# Nanobody variants against a bacterial cupin

The target was a Cupin type-2 domain-containing protein from Bacteria.

Target sequence: MSDDDRPTEDAQHVWAFDDAEFKEVRPGFRRRVWSSDDMMLTFWRIEEGRGPTPYDNHPDNEQWGVVLKGKLDFRIGSDERRTLGPGDVYWAPKGHDHGDSLFIGDPEHGETWILDIFTPPREEYLGG

Starting nanobody, numbered sequentially along the chain rather than by an antibody scheme: QVQLVESGGGMVQPGGSLRLSCAASGFTFSEYSMSWVRRAPGKGPEWVSVIYMVLSLTSYADSVEGRFTISRDNAKNTLYLQMNSLKPEDTALYYCARRNVSGGKLKHEYWGQGTQVTVSS

Backbone model:
């Protein structure tokens, strides 16, 4: 067995929720980013009433998203608006337009929480 | 300069109805989500309902869902609460409040004086 097979004791595999780890990248938009070689997770916490966000497109990335809290109202794949709530999932293949997003916070906290998943990682989000 | 003035409270028997109003001034009403909050005797504030600025979506506390309806008229800067099938446990001082989310924390702001609702047999 080579040393390359031995797990390192300083490798991190588990992260707890930690409000202090979210970075506000613009007013009312906070995110926390994890990335491996092949995948990126971006946990968004967005204040209600923010938006509409620009229409976006990722020619080099496939994206999945899950609404965890509050609601997301946006366009994806057509001009039709869709409202997603907790547990709802969306999928944006490479080059797939989506956006014009409006954020409807949950009653108790006034935020929308979304977990986005990218493959491969988005280069512009590396570094958090 | 922000003002919220509640009205429309009163005494009713169980099963009765009331419509509360909240007149807003000093801010751009249509740009804010608004809540009704109530305080029963000897209790802390209890959130009742919210109407969001976006798409006028609504949400209700479990204890009032199906009986209460929140609405707004942005042209008149007025928030409403239609209360049907009232119960003695709905007895409380009712406030309207502007919702503010900042730094990841929700705060209800600019409470009015409240309007009393009393439901007694």
């Amino acid at each position: 067995m080579s040393d390359d097979d031995r797990p390192t004791e300083d490798a991190q595999h588990v992260w707890a929720f930690d409000d202090a780890e979210f970075k506000e990248v613009r007013p009312g938009f906070r995110r926390r980013v994890w990335s491996s070689d092949d995948m990126m997770l971006t946990f968004w916490r967005i204040e209600e009433g923010r938006g509409p966000t620009p229409y976006d497109n990722h020619p080099d990335n496939e994206q999945w998203g899950v609404v965890l809290k509050g609601k997301l109202d946006f366009r994806i794949g057509s001009d039709e608006r869709r409202t997603l709530g907790p547990g709802d999932v969306y999928w944006a293949p490479k080059g797939h337009d989506h956006g014009d997003s409006l954020f409807i916070g949950d009653p108790e906290h006034g935020e929308t929480w979304i977990l986005d998943i990218f493959t491969p990682p988005r280069e512009e989000y590396l570094g958090g | 300069q922000v003002q919220l003035v509640e009205s429309g409270g009163g005494m009713v028997q169980p099963g009765g109805s009331l419509r509360l109003s909240c007149a807003a001034s000093g801010f751009t009403f249509s740009e804010y989500s608004m809540s009704w909050v109530r305080r029963a005797p000897g209790k802390g504030p209890e959130w009742v309902s919210v109407i969001y600025m976006v798409l006028s979506l609504t949400s209700y506390a479990d204890s009032v869902e199906g009986r209460f309806t929140i609405s707004r008229d942005n042209a008149k800067n007025t928030l409403y609460l239609q209360m049907n099938s009232l119960k003695p446990e709905d007895t409380a001082l009712y406030y309207c409040a502007r919702r503010n989310v900042s730094g990841g924390k929700l705060k209800h702001e600019y409470w009015g004086q409240g309007t009393q609702v009393t439901v007694s047999s």

All structures and binding outcomes here were predicted by computer, and none was measured.

## CDR3 and the target's acidic loops

Grafting L55V and R99Q onto the starting design, the first incumbent, greatly loosened its predicted grip on the target. Binder L55, in CDR2, had rested against target D73. Binder R99, in CDR3, had formed a salt bridge with target E48 and hydrogen-bonded to the backbone of target D106 and P107. Glutamine cannot supply that charge and valine has less reach than leucine, but the design had no reliable pose, and the loss could not be divided between the substitutions.

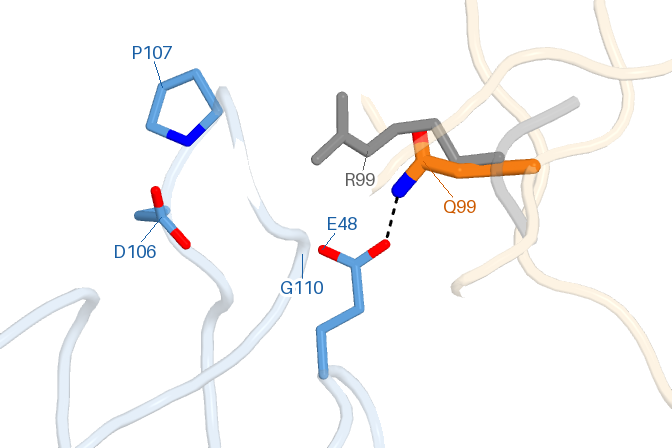
R99Q near target E48, D106 and P107, with the old side chain gray, the new one orange and target residues blue. The close-ups each come from a single predicted structure, whose polar contacts are dashed; some don't hold up in repeat predictions, and the text doesn't count them.

Carrying V101N and S102F in CDR3, the binder was predicted to form a weaker interaction than the incumbent did. Binder V101 had packed against target E47, E48 and G110, whereas binder S102 had only grazed target E47. The variant could not be placed with confidence. A polar amide in place of the valine, the added bulk of phenylalanine, or both may have been responsible.

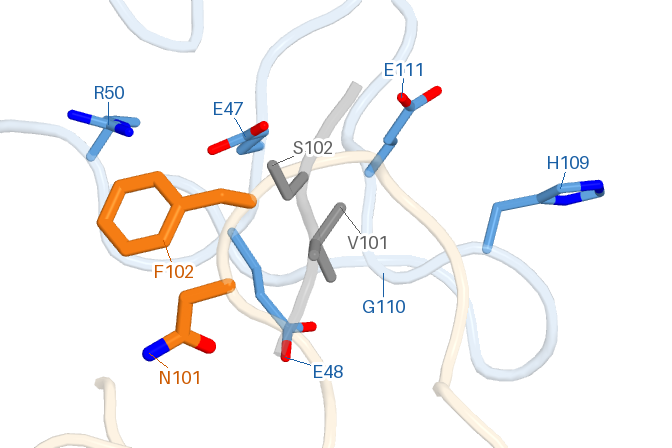
V101N and S102F, with target E47, E48 and G110.

The computed affinity of the design with S33D and V101Y came out far behind the incumbent's. Binder S33, in CDR1, had lain at the edge of target E48, so aspartate may have brought like charges together. Tyrosine may also have been too large for the space that binder V101 had filled beside target E47, E48 and G110. No dependable structure was obtained to distinguish these possibilities.

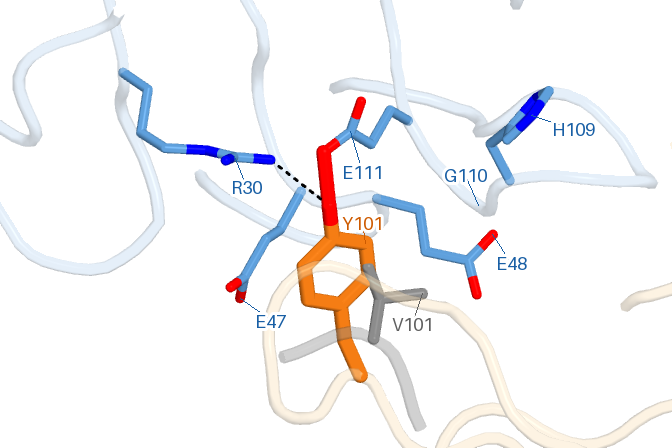
V101Y beside target E47, E48, H109 and G110.

In the model, R99I appeared to leave the binder much worse at binding the target. An isoleucine side chain can neither pair with target E48 nor donate hydrogen bonds to the backbone of target D106 and P107. Although the new pose was uncertain, this substitution stood alone and so pointed to the arginine itself as important.

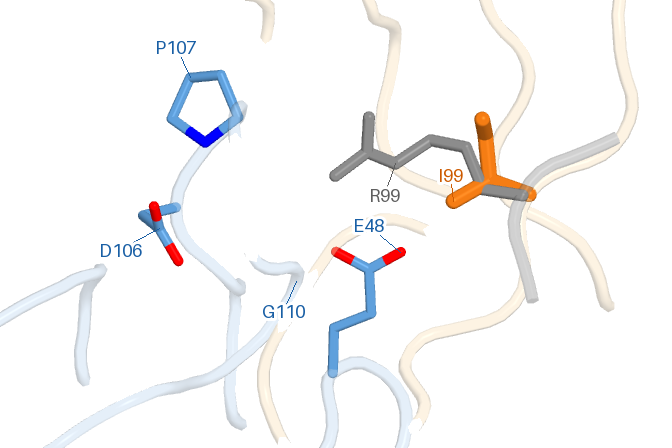
R99I superimposed on the incumbent's pose, with target E48, D106 and P107.

With R99S and G104L, the binder was predicted to hold the target far less firmly. Serine can form hydrogen bonds, but it is uncharged and was probably too short to link target E48 with the D106 and P107 backbone. Leucine added bulk in CDR3, where binder G104 had lightly brushed target R30, R45, E47 and E111. No credible complex emerged, and the starting design remained the incumbent.

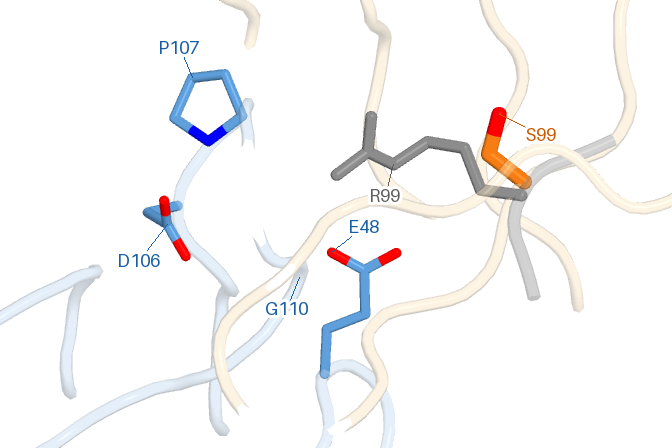
R99S overlaid on the incumbent's pose, near target E48, D106 and P107.

## The surfaces around target P107 and D73

Introducing V50F into CDR2 sharply loosened the binder's modelled grip. Binder V50 had made only marginal contact with target P107, and the position of the phenylalanine could not be established. The ring may have crowded that target loop or disturbed neighbouring binder side chains, since a light contact does not necessarily mean spare room.

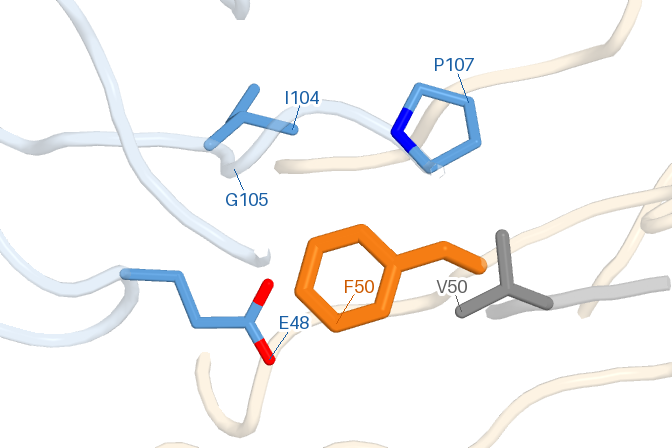
V50F, with target E48, I104, G105 and P107.

Carrying R99H, the binder formed a predicted interaction much weaker than the incumbent's, and its placement was unresolved. Histidine is shorter than arginine and mostly uncharged at neutral pH, making it an unlikely substitute in the salt bridge with target E48. As with glutamine, isoleucine and serine, the result suggested that this position needed both length and positive charge.

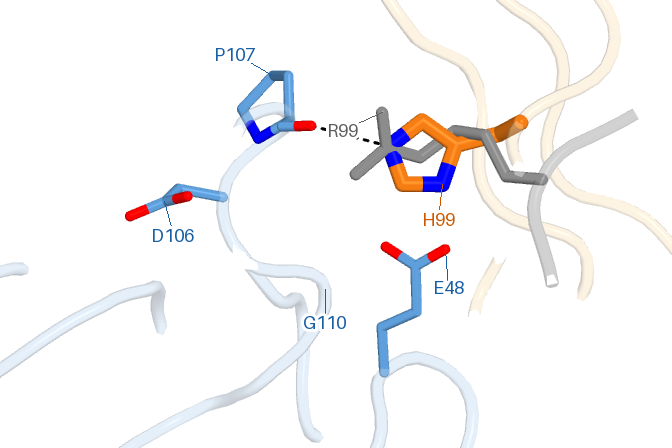
R99H beside target E48, D106, P107 and G110.

Set against the incumbent, the L55R variant came out far behind in expected affinity. Binder L55 had leaned on D73 in a target strand, and the variant gave no trustworthy pose to show whether arginine could pair with that aspartate. Leucine's compact nonpolar shape may have mattered more here than an opposite charge.

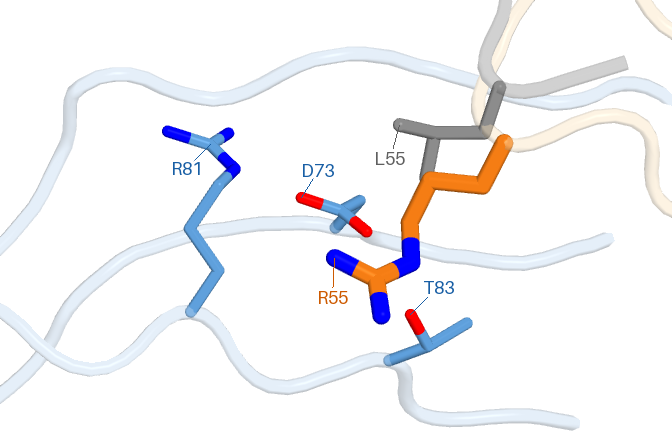
L55R, with target D73, R81 and T83.

In the model, L55I and S59R together appeared to leave the binder far worse at binding. Both lay in CDR2, where L55 had contacted target D73 and S59 had just reached target P107. Isoleucine branches closer to the backbone than leucine, and arginine is much larger than serine, so either could have spoiled the fit. The new contacts could not be determined, and neither substitution was kept.

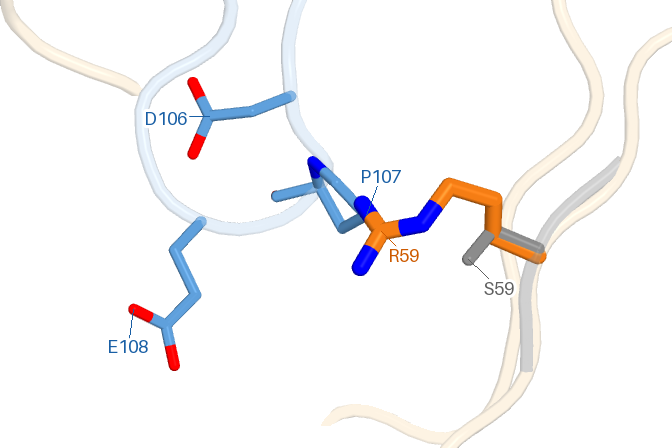
S59R laid onto the incumbent's pose, beside target D106, P107 and E108.

## CDR3 and binder Y52

With S102H and E109D in CDR3, the binder was predicted to hold the target far more firmly, and this design became the incumbent. Binder H102 only skimmed target E47, as the serine had, and neither glutamate nor aspartate at binder position 109 made a lasting target contact. Elsewhere, binder M53 gained packing against target E48. These contacts did not explain so large a gain. A change in the preferred shape of CDR3 was possible, but neither substitution could be credited alone.

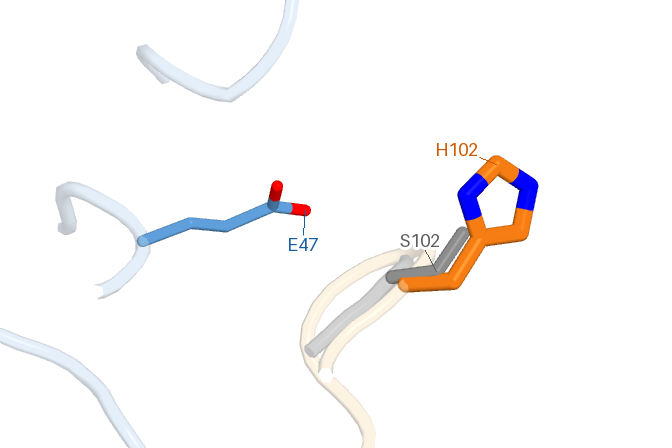
S102H next to target E47.

Grafting Y52H and G104W onto the new incumbent greatly weakened its computed grip. Binder Y52, in CDR2, had lain across target I104, G105 and D106, while binder G104 had made glancing contact with target R30, R45, E47, H109 and E111. The variant had no well-defined binding mode. Histidine may have covered too little of the tyrosine's footprint, or tryptophan may have found no room where glycine had been.

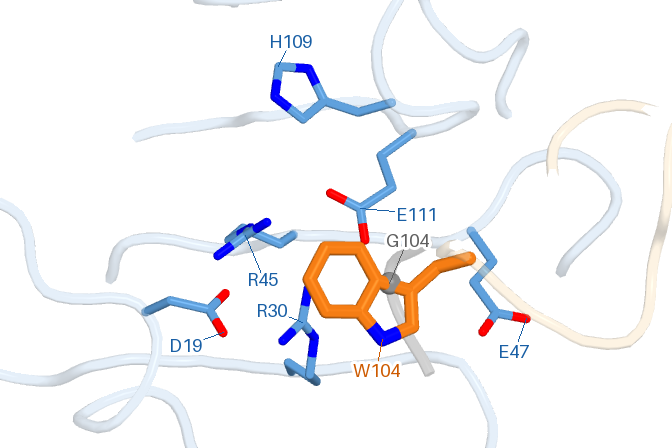
G104W among target R30, R45, E47, H109 and E111.

Carrying Y52K, the binder was expected to interact far more weakly than the incumbent. Tyrosine had offered a broad, flat face to target I104, G105 and D106, where a strand runs into a loop. The lysine could not be located reliably, but its positive charge apparently did not make up for the lost ring, even with acidic target residues nearby.

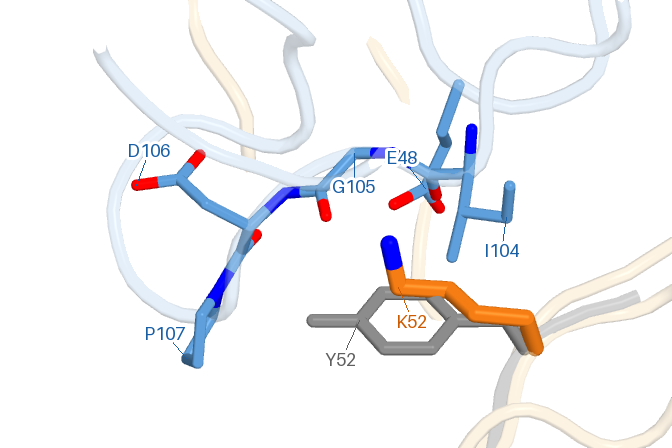
Y52K superimposed on the incumbent's pose, with target I104, G105 and D106.

The predicted affinity of the design with G104K and L106Y fell far behind the incumbent's, with no convincing pose. Binder L106, in CDR3, had packed against target E108 and H109, where tyrosine may have been too bulky. Lysine, like the leucine and tryptophan tried at binder position 104, may have restricted a backbone that relied on glycine. That glycine was never replaced alone, however, so its role stayed uncertain.

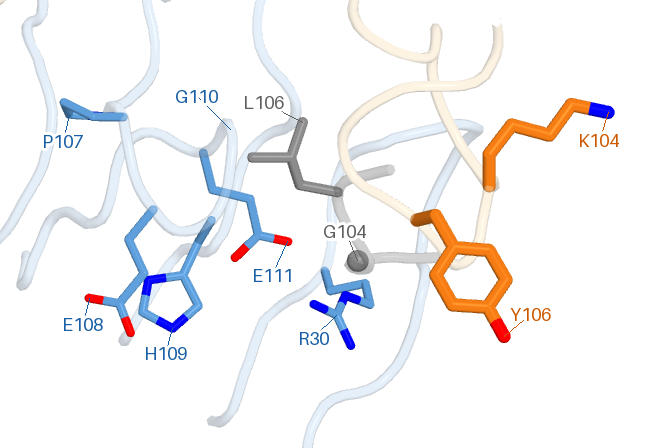
L106Y and G104K overlaid on the incumbent's pose, near target R30, E108, H109 and E111.

In the model, V101D appeared to make the nanobody a much poorer binder. Valine had sat against target E47, E48 and G110. The variant's geometry was unsettled, but an aspartate in the same place would probably have been repelled by the glutamates and been costly to shield from water.

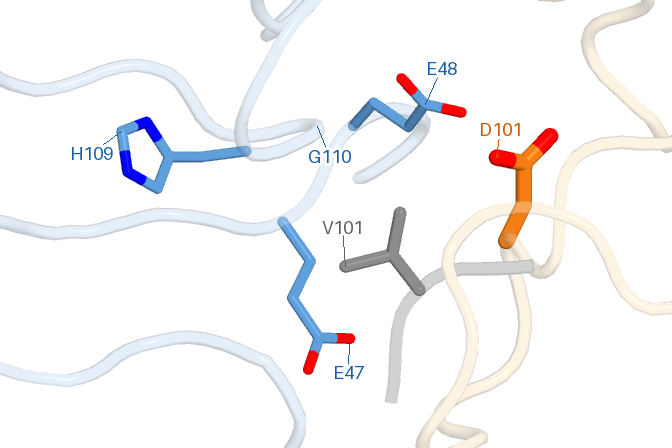
V101D laid onto the incumbent's pose, with target E47, E48 and G110.

With V101K, the binder's predicted hold on the target was far less firm. Lysine could in principle have paired with target E47 or E48, yet no reliable complex was obtained. Because both charges fared poorly at binder position 101, the site seemed to favor a small nonpolar side chain despite its acidic surroundings.

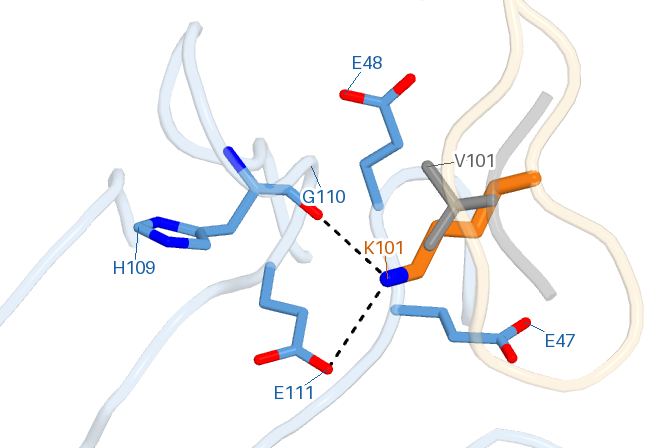
V101K beside target E47, E48, G110 and E111.

## Target K71 and the loop around target H109

Grafting L57N onto the incumbent improved its predicted grip. In CDR2, binder L57 had packed against target I104. Asparagine kept that contact, and also packed against and hydrogen-bonded to K71 in a target strand. An amide can accept a hydrogen bond from lysine, which probably suited this partly polar surface better than leucine did. The design became the incumbent, carrying L57N along with S102H and E109D.

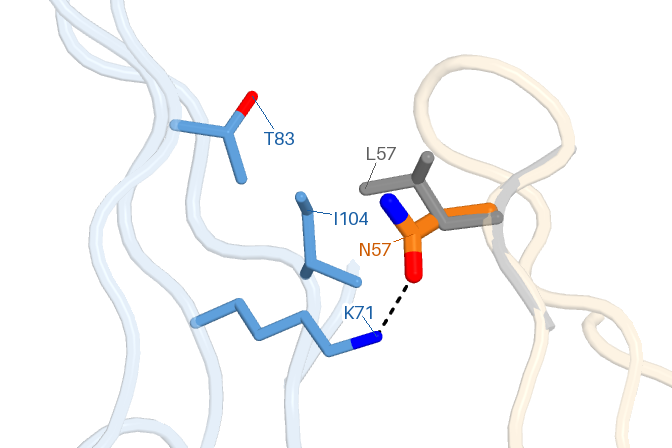
L57N, with target K71, T83 and I104.

Carrying L106W, the binder formed a much weaker modelled interaction than this incumbent. Binder L106 had rested on target H109, and the tryptophan variant could not be positioned with any certainty. Together with the earlier design containing tyrosine here, the result suggested that a large aromatic ring fitted poorly against this target loop.

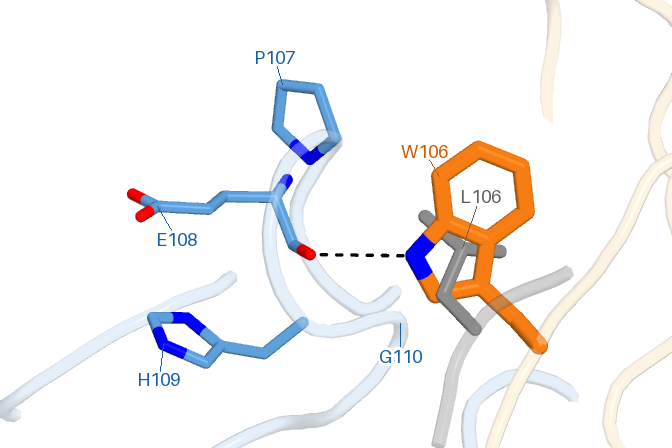
L106W near target P107, E108, H109 and G110.

The computed affinity of the design with M53H and V101Q came out far behind the incumbent's. In CDR2, binder H53 retained the methionine's contact with target G49 but lost that with target E48. Binder Q101 also lost the contact with target E48, while still touching target E47 and G110 and adding hydrogen bonds to the backbone of target H109 and G110. Elsewhere, binder Y52 gained contact with target E48, and the backbone of binder T58 lost its hydrogen bond to target K71. The new bonds apparently did not offset the disturbed fit, though neither substitution could be singled out.

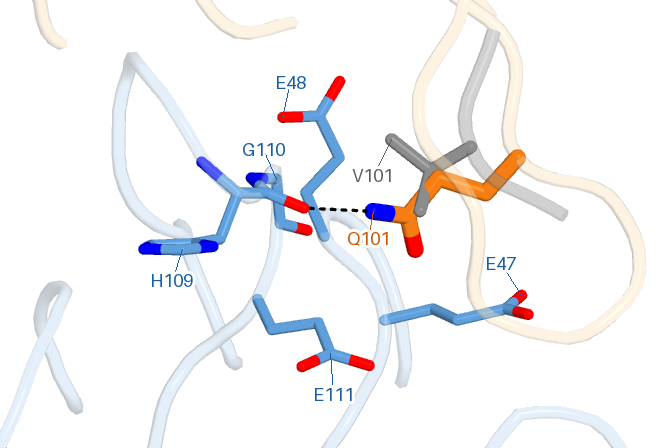
V101Q, with target E47, E48, H109 and G110.

## The interface as a whole

The best design overall carried L57N, S102H and E109D. It was predicted to bind far better than the start, and its interface was modelled with moderate confidence.

Final sequence: QVQLVESGGGMVQPGGSLRLSCAASGFTFSEYSMSWVRRAPGKGPEWVSVIYMVLSNTSYADSVEGRFTISRDNAKNTLYLQMNSLKPEDTALYYCARRNVHGGKLKHDYWGQGTQVTVSS

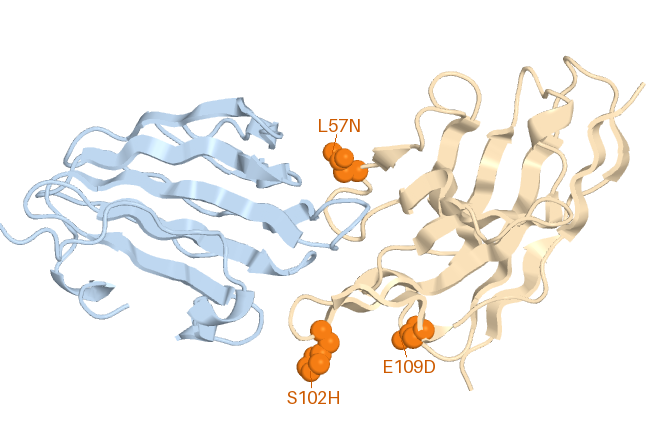
The final complex, with the target pale blue, the binder pale orange and the side chains changed by L57N, S102H and E109D as orange spheres.

Against the target's acidic loops, the predictions favored a long, positive arginine at binder position 99, linking target E48 to the backbone of target D106 and P107. Nearby they favored aliphatic side chains: a compact V101 against target E47, E48 and G110, and L106 against target H109. Binder H102 and D109 were favored as a pair, for reasons the contacts left open. Hydrogen bonds from binder S33 to target E48, and from the backbone of binder G103 to target E47, added to this region, while binder W47 and S59 lay against target P107.

Along the target's strands, the predictions favored the binder's aromatic Y52 over target I104 and G105, a nonpolar L55 against target D73 and L102, and a small polar N57 able to hydrogen-bond to target K71. Binder M53 and V54 supplied further packing around target G49.

The predictions disfavored replacing binder R99, placing either charge at binder position 101, and putting large rings at binder positions 50 or 106. Less certainly, they disfavored replacing binder G104. Acidic target neighbours were not reason enough to add a positive charge, since lysine or arginine at binder positions 52, 55 or 101 greatly weakened predicted binding.